# Side-chain replacements in a minibinder against a MarR-type protein

The target was a bacterial HTH marR-type domain-containing protein.

Target sequence: MFDRCLYFNTTALARALEKEWARAFKPFGLTPPQAFMLRVVLTRPGLLQSELAQALSISRSTATRTLDGLQRLGLLERKGTEHDGRESAIEPTSQGRALHSALDAASGEVTRRLKKAMSTEQFEETVAGVKKARTILE

Starting binder sequence: DEAVEEAIRVIDDDSADDGDRKTALFKIAYRLIRKLGDSGSEEDMSELFELLDTFHRTHSKEEIRELIRIMAEGDLAAALAFLRRVQ

In silico complex, binder last:
């Protein structure tokens, strides 16, 4: 029906991808937004909350809610800066760090399956096209 | 405890798929590392999740139930010792 509509196809794709990554992260008790936020912090410890929201391309209010959830789970913590602590630096806890390898493996498995289903070439072209479109609209 | 009994029900359910069984194991493992907090070794906790990744597919229901019980007792060292022993 809407085969040529970029909005229809990308939002439908996003819902499908959400289901795949939700399944992958369910064993950890994490939603995909939580898991990706944790993975960003594991890769780049010490980001300010504003920088974390920017890195994930989400609003500050969304970042706050997701961060609150991860803190309640004991996986991330807010630390004051050495100067005055006006904006917290986000650090992983030891429990959060313990999940790093397993989280990456779970996400990588989804990517591996998609590449097998589409071919690696088609997968890379799709990602590149979506990134280009996103960059133009941002 | 209710979380342990739910996990055992999933393991015993013949209609459960591998993803359901993995989720059941990981839920109990996550509760274990939460209980340990800063007193647990990060390396040991990481090893736990690495060894659990395929455990549900490679071991009997009896072995899976035993691991769940060990993890529920809060003893990470015992859980790792069990996992290493049944490799």
């Amino acid at each position: 029906m809407f085969d040529r509509c970029l909005y229809f196809n990308t939002t439908a794709l996003a819902r499908a991808l959400e289901k795949e990554w939700a399944r992958a992260f369910k064993p950890f008790g994490l939603t995909p937004p939580q898991a990706f936020m944790l993975r960003v912090v594991l890769t780049r410890p010490g980001l300010l909350q504003s920088e974390l929201a920017q890195a994930l391309s989400i609003s500050r209010s969304t970042a706050t809610r997701t961060l609150d959830g991860l803190q309640r789970l004991g996986l991330l913590e807010r630390k004051g800066t050495e100067h005055d602590g006006r904006e917290s630096a986000i650090e992983p806890t030891s429990q959060g760090r313990a999940l790093h390898s397993a989280l990456d493996a779970a996400s990588g498995e989804v990517t591996r399956r998609l590449k097998k289903a589409m071919s690696t070439e088609q997968f890379e072209e799709t990602v590149a096209g979506v990134k280009k479109a996103r960059t133009i609209l941002e | 405890d209710e979380a342990v009994e739910e996990a055992i029900r999933v393991i015993d359910d013949d209609s459960a798929d591998d993803g359901d069984r993995k989720t059941a194991l990981f839920k109990i493992a996550y509760r274990l590392i939460r209980k340990l907090g800063d007193s647990g070794s990060e390396e040991d906790m990481s090893e736990l999740f690495e060894l659990l990744d395929t455990f549900h597919r490679t071991h009997s229901k009896e072995e899976i139930r035993e691991l769940i019980r060990i993890m529920a007792e809060g003893d990470l060292a015992a859980a790792l010792a069990f996992l290493r022993r049944v490799q």

Every structure and every change in binding that I describe was predicted by computation, and none was measured.

1. I'd call the first mutant, K27A with E42D, a predicted loser against the starting design. In the binder, Lys27 on helix 2 had only grazed target Pro27, while Glu42 on helix 3 had lain against target Arg97 and formed a salt bridge. Aspartate keeps the charge on a shorter stem, which may have cost packing, but the mutant had no reliable pose to check.

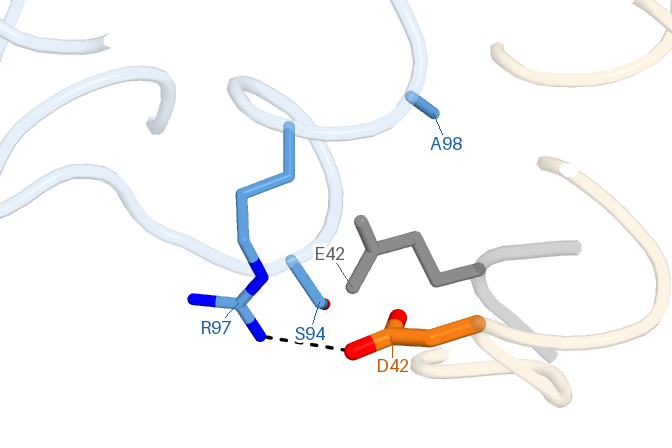
E42D is shown near target Ser94, Arg97 and Ala98, with the old side chain gray, the new one orange and the target's residues blue. The close-ups each come from a single predicted structure, whose polar contacts are dashed; only those that persist from model to model count as bonds in the text.

2. The binder carrying I33H and R34E was predicted to fall far short of the running best, still the starting design. On helix 2, Ile33 had rested on target Gln95, and Arg34 had hydrogen-bonded to the backbone of target Leu73. Glutamate cannot donate such a bond, a plausible cost, although the mutant could not be placed with confidence and histidine may have contributed.

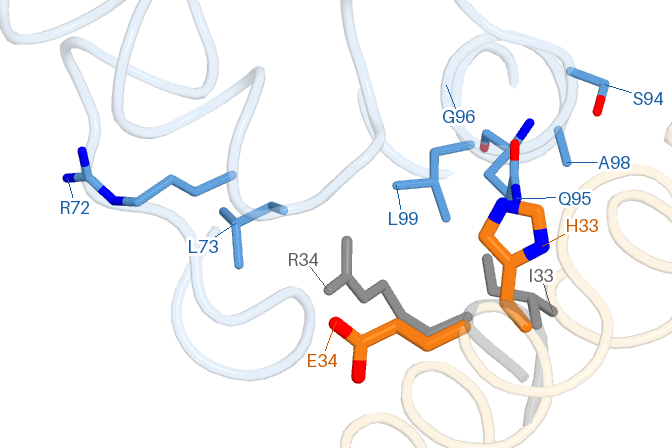
R34E and I33H are laid onto the earlier design's pose, near target residues including Leu73 and Gln95.

3. As a variant of the running best, L36V with G37A was computed to be about as effective a binder, and it was not kept. Binder position 36, at the end of helix 2, made no lasting target contact with either side chain. In the adjoining loop, Gly37 had brushed target Ser94 and Gln95, and alanine settled against Gln95 without evident benefit.

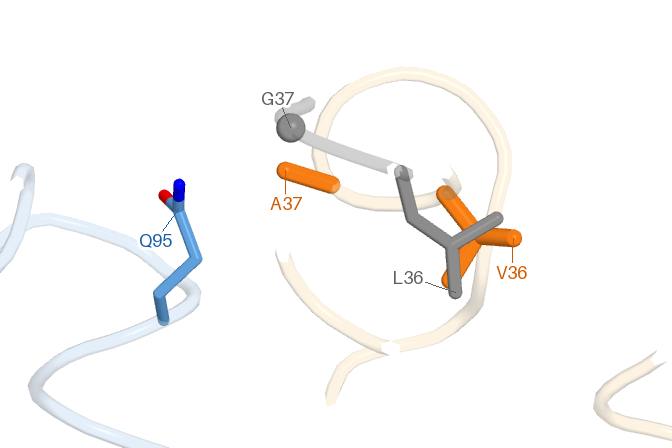
G37A and L36V are shown with target Gln95.

4. In the mutant with T23I and R34W, the predicted interaction with the target was weakened. Both sites lay on binder helix 2, where Thr23 had touched target Pro27 and Arg34 had bonded to the backbone of target Leu73. A rigid indole may be a poor substitute for a flexible hydrogen-bond donor, but no trustworthy pose emerged, and neither replacement was tested alone.

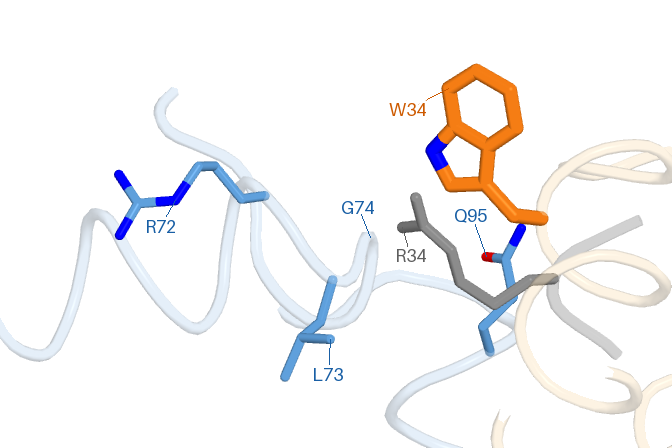
R34W is shown beside target Arg72, Leu73, Gly74 and Gln95.

5. I'd count K27R with R34A as a loss for predicted binding. Binder position 27, previously just within reach of target Pro27, kept its positive charge, whereas Ala34 had no side-chain donor for target Leu73. I suspected the second replacement more, though the mutant's placement was too uncertain to confirm it.

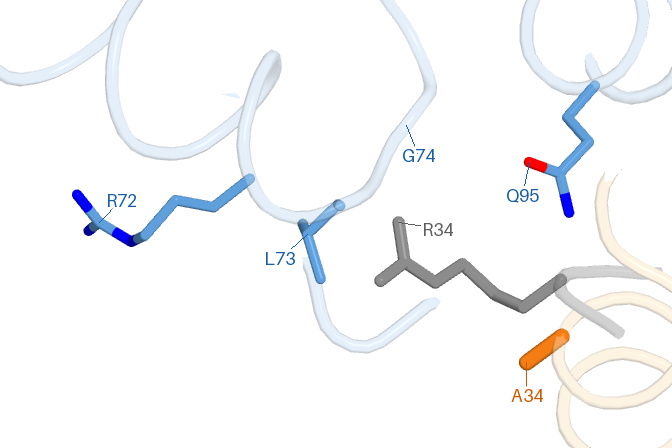
R34A is shown beside target Arg72, Leu73, Gly74 and Gln95.

6. Carrying I33V and E50D, the binder roughly matched the running best in modelled binding and did not displace it. Val33 leaned on target Gln95 as isoleucine had, despite being one carbon smaller. On helix 3, Glu50 had scarcely met target Ser101, and Asp50 formed a hydrogen bond to it, yet the pair brought no net gain.

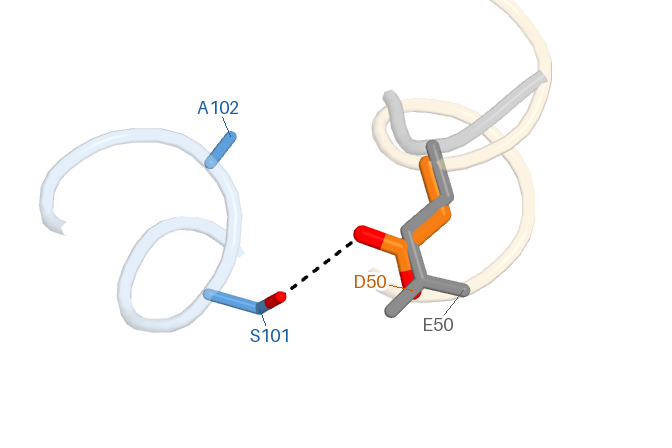
E50D is shown with target Ser101 and Ala102.

7. The mutant combining F26Y and E50H was predicted to be an equally effective binder, and it too was set aside. On binder helix 2, Tyr26 covered target Pro27 and Phe28 as phenylalanine had, suggesting that either aromatic ring suited this nonpolar patch. His50 made no steady contact, but Glu50 had offered little to lose in this design.

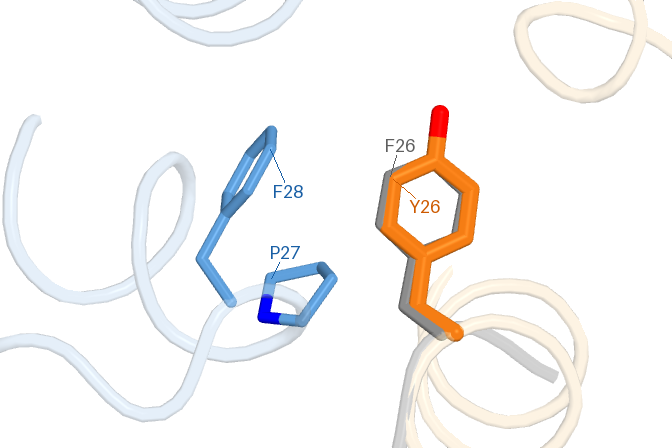
F26Y is shown with target Pro27 and Phe28.

8. With S46M and E50D, the computed interaction was about preserved, leaving the running best unchanged. On binder helix 3, Met46 sat on target Ala98 as serine had, so the longer side chain found no new partner. Asp50 only skimmed target Ser101 this time, so its earlier hydrogen bond was not a dependable feature.

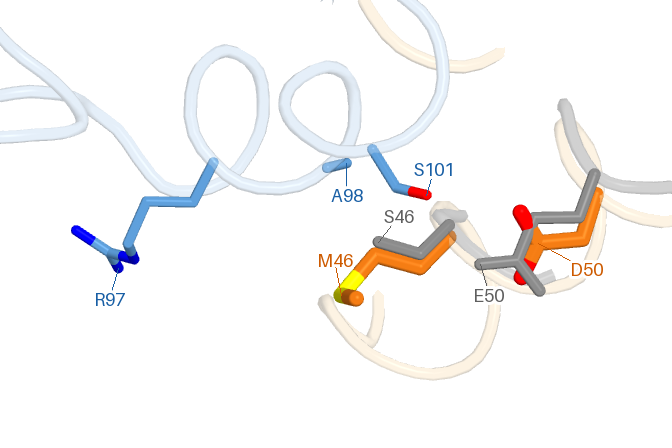
S46M and E50D are shown with target Arg97, Ala98 and Ser101.

9. I'd call R34W with D38Q a loser in predicted binding. The binder's loop residue Asp38 had made only glancing contact with target Ser94 and Gln95, and the mutant gave no convincing pose. All four mutants lacking Arg34 had now fared worse, hinting that its bond to target Leu73 helped seat the starting design, although each carried a second replacement.

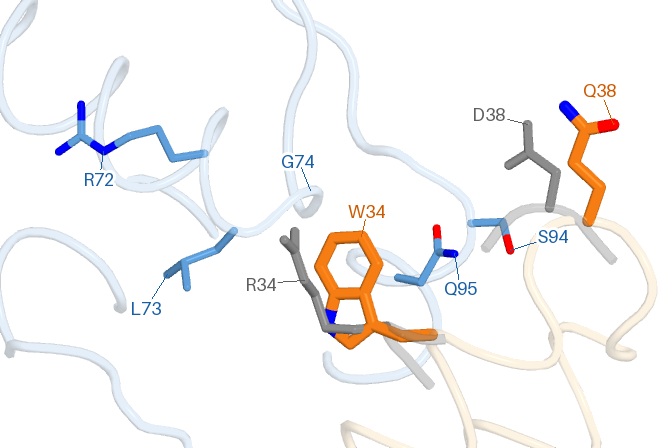
R34W and D38Q are shown near target residues including Leu73, Ser94 and Gln95.

10. The binder with K22R and E42T was predicted to underperform the running best. Lys22 on helix 2 had lain against target Pro27, and Glu42 against target Arg97, but the new contacts could not be established. Threonine, like aspartate earlier, is short and polar and may have offered Arg97 too little packing surface. The bulkier head of binder Arg22 could also have mattered.

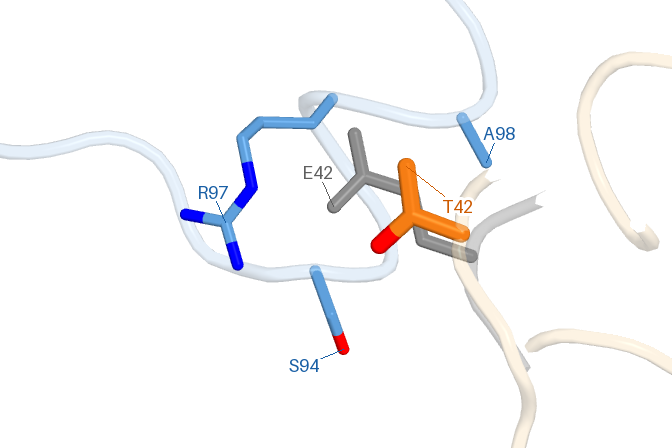
E42T is shown with target Ser94, Arg97 and Ala98.

11. As a variant of the running best, K22L with D53M was a far stronger predicted binder, and both replacements were carried forward. Leu22 kept the contact with target Pro27, now with a wholly nonpolar side chain. On helix 3, Asp53 had lacked a steady partner, whereas Met53 reached target Phe28, Ala102 and Ala106. Binder Tyr30 also shifted, moving its hydrogen bond from the backbone of target Leu73 to that of Phe28, and trading contact with Leu75 for Phe28 and Leu99. Binder Met45 eased away from target Ser94. Burying more nonpolar surface probably explained the gain, though I could not divide the credit between the replacements.

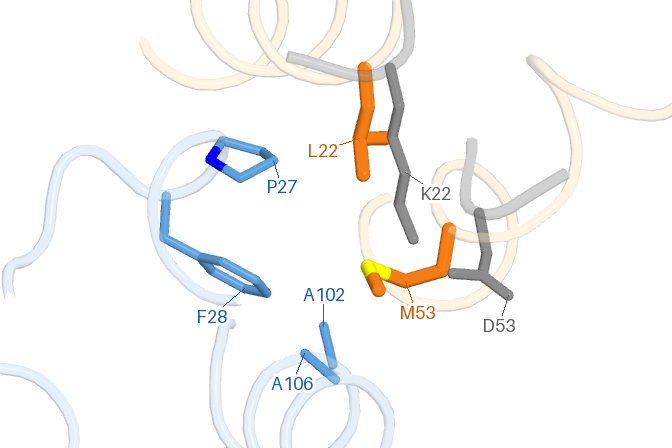
D53M and K22L are shown with target Pro27, Phe28, Ala102 and Ala106.

12. In the mutant adding M45Q and E50T, the modelled interaction was greatly weakened. In the new running best, Glu50 had both pressed against and hydrogen-bonded to target Ser101, but Thr50 hardly reached Ser101 or Ala102. Also on helix 3, Met45 had lightly touched target Ser94 and Ala98, and Gln45 brushed only Ala98. Binder Ile33 lost its hold on target Gln95 too, suggesting that the pair loosened the fit beyond its own sites.

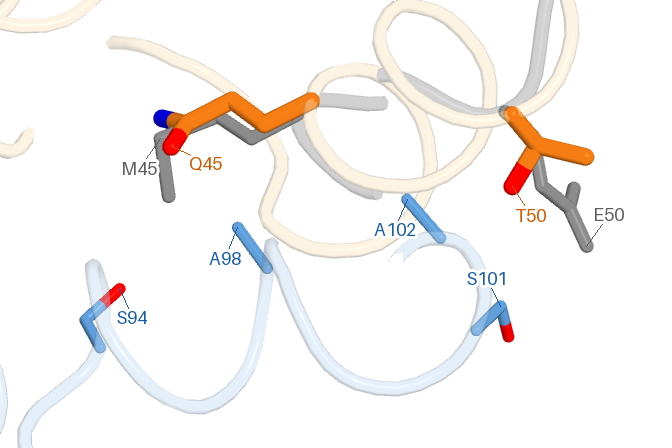
E50T and M45Q are shown with target Ser94, Ala98, Ser101 and Ala102.

13. I'd call Y30L with E50D a winner for predicted binding, and it became the running best. On helix 2, Leu30 gave up tyrosine's hydrogen bond but stayed against target Phe28 and Leu99, while Asp50 retained the bond to target Ser101. Binder Met45 regained target Ser94, and binder Met53 left target Phe28. Leucine may have fitted this nonpolar patch more comfortably than tyrosine. E50D had appeared in two neutral mutants, but those had a different background, so it could still have helped here.

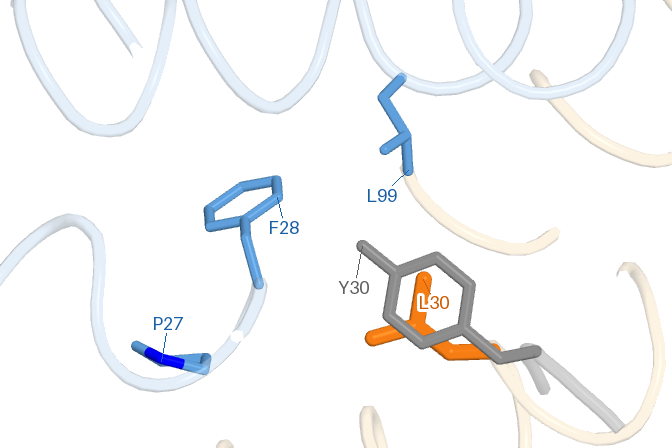
Y30L is shown with target Pro27, Phe28 and Leu99.

14. The binder carrying L30P and R34P fell far below the running best in computed binding. Leu30 had nestled against target Phe28 and Leu99, while Arg34 by now only grazed target Leu73. Neither proline held a target contact. Proline lacks the backbone amide hydrogen that a helix relies on, so two probably distorted helix 2. Contacts along helix 3 were reshuffled, and the gains there did not compensate.

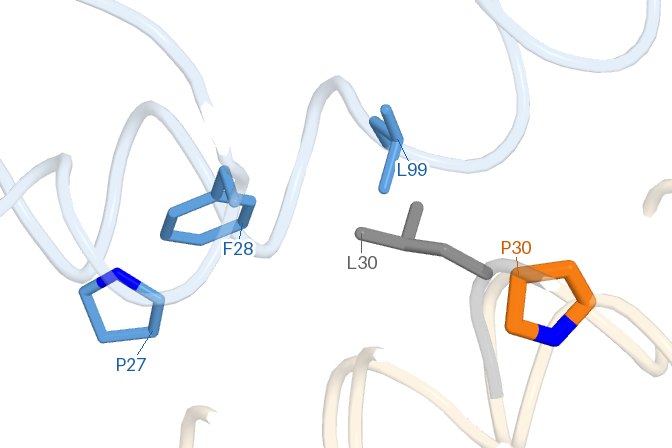
L30P is shown with target Pro27, Phe28 and Leu99.

15. As a variant of the running best, I33T with E42L was expected to bind about equally well, and it was not adopted. Thr33 exchanged packing against target Gln95 for a hydrogen bond. Leu42 lost the salt bridge but lay against target Arg97 and Ala98. Elsewhere, binder Asp38 bonded to target Ser94, and target Ala98 gained binder Phe49 while losing Ser46. The charge at position 42 therefore seemed dispensable here, perhaps because nonpolar packing and the new bonds made up for it.

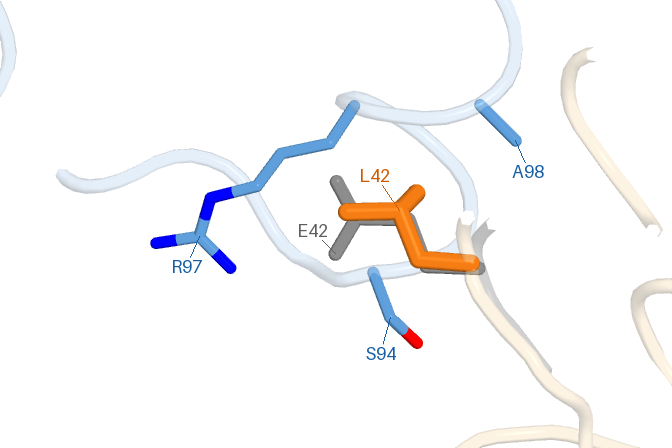
E42L is shown with target Ser94, Arg97 and Ala98.

16. In the mutant with L30I and D50V, the predicted interaction was weakened. Ile30 lost target Leu99 and only skimmed Pro27 and Phe28, suggesting that branching next to the backbone suited this site poorly. Val50 touched target Ser101 but could not hydrogen-bond to it, and binder Met45 slipped off target Ser94. Either replacement could have caused the decline.

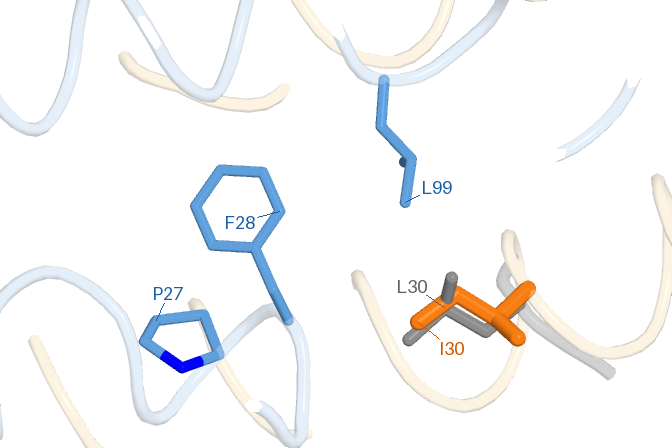
L30I is shown with target Pro27, Phe28 and Leu99.

The best design overall was mutant 13, carrying K22L, Y30L, E50D and D53M. It was predicted to bind far better than the starting design, with a confidently modelled interface.

Final binder sequence: DEAVEEAIRVIDDDSADDGDRLTALFKIALRLIRKLGDSGSEEDMSELFDLLMTFHRTHSKEEIRELIRIMAEGDLAAALAFLRRVQ

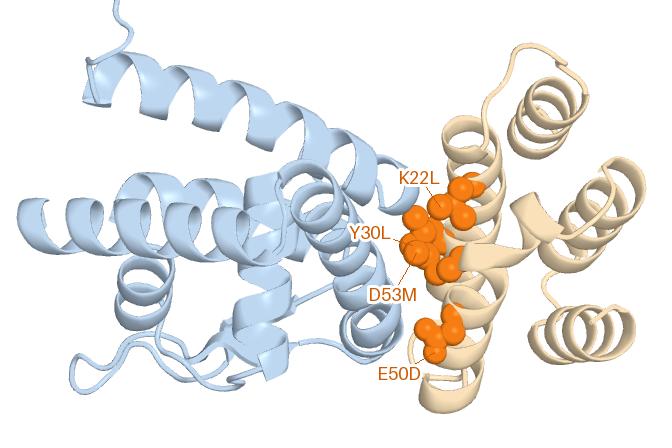
The whole final complex is shown with the target pale blue, the binder pale orange and the side chains that differ from the start as orange spheres.

What did this target want? The predictions favored nonpolar side chains spread across two binder helices. On helix 2, Leu22, Thr23 and an aromatic ring at position 26 gathered around target Pro27. That ring also met target Phe28, and Leu30 spanned Phe28 and Leu99. On helix 3, Met45 and Ser46 met target Ala98, Phe49 covered target Leu99, and the long, flexible Met53 reached target Ala102 and Ala106.

Around this core, the predictions favored a carboxylate at binder position 50 to hydrogen-bond with target Ser101. They accepted glutamate or leucine at position 42 against target Arg97, and isoleucine, valine or threonine at position 33 against target Gln95, which also bonded to the backbone of binder Gly37.

They disfavored mutants with prolines in helix 2, isoleucine at position 30, short polar residues at 42, or Gln45 together with Thr50. Keeping Arg34 also looked prudent, although its contact had faded in the final design. Because all replacements came in pairs, each of these single-position preferences remained an inference.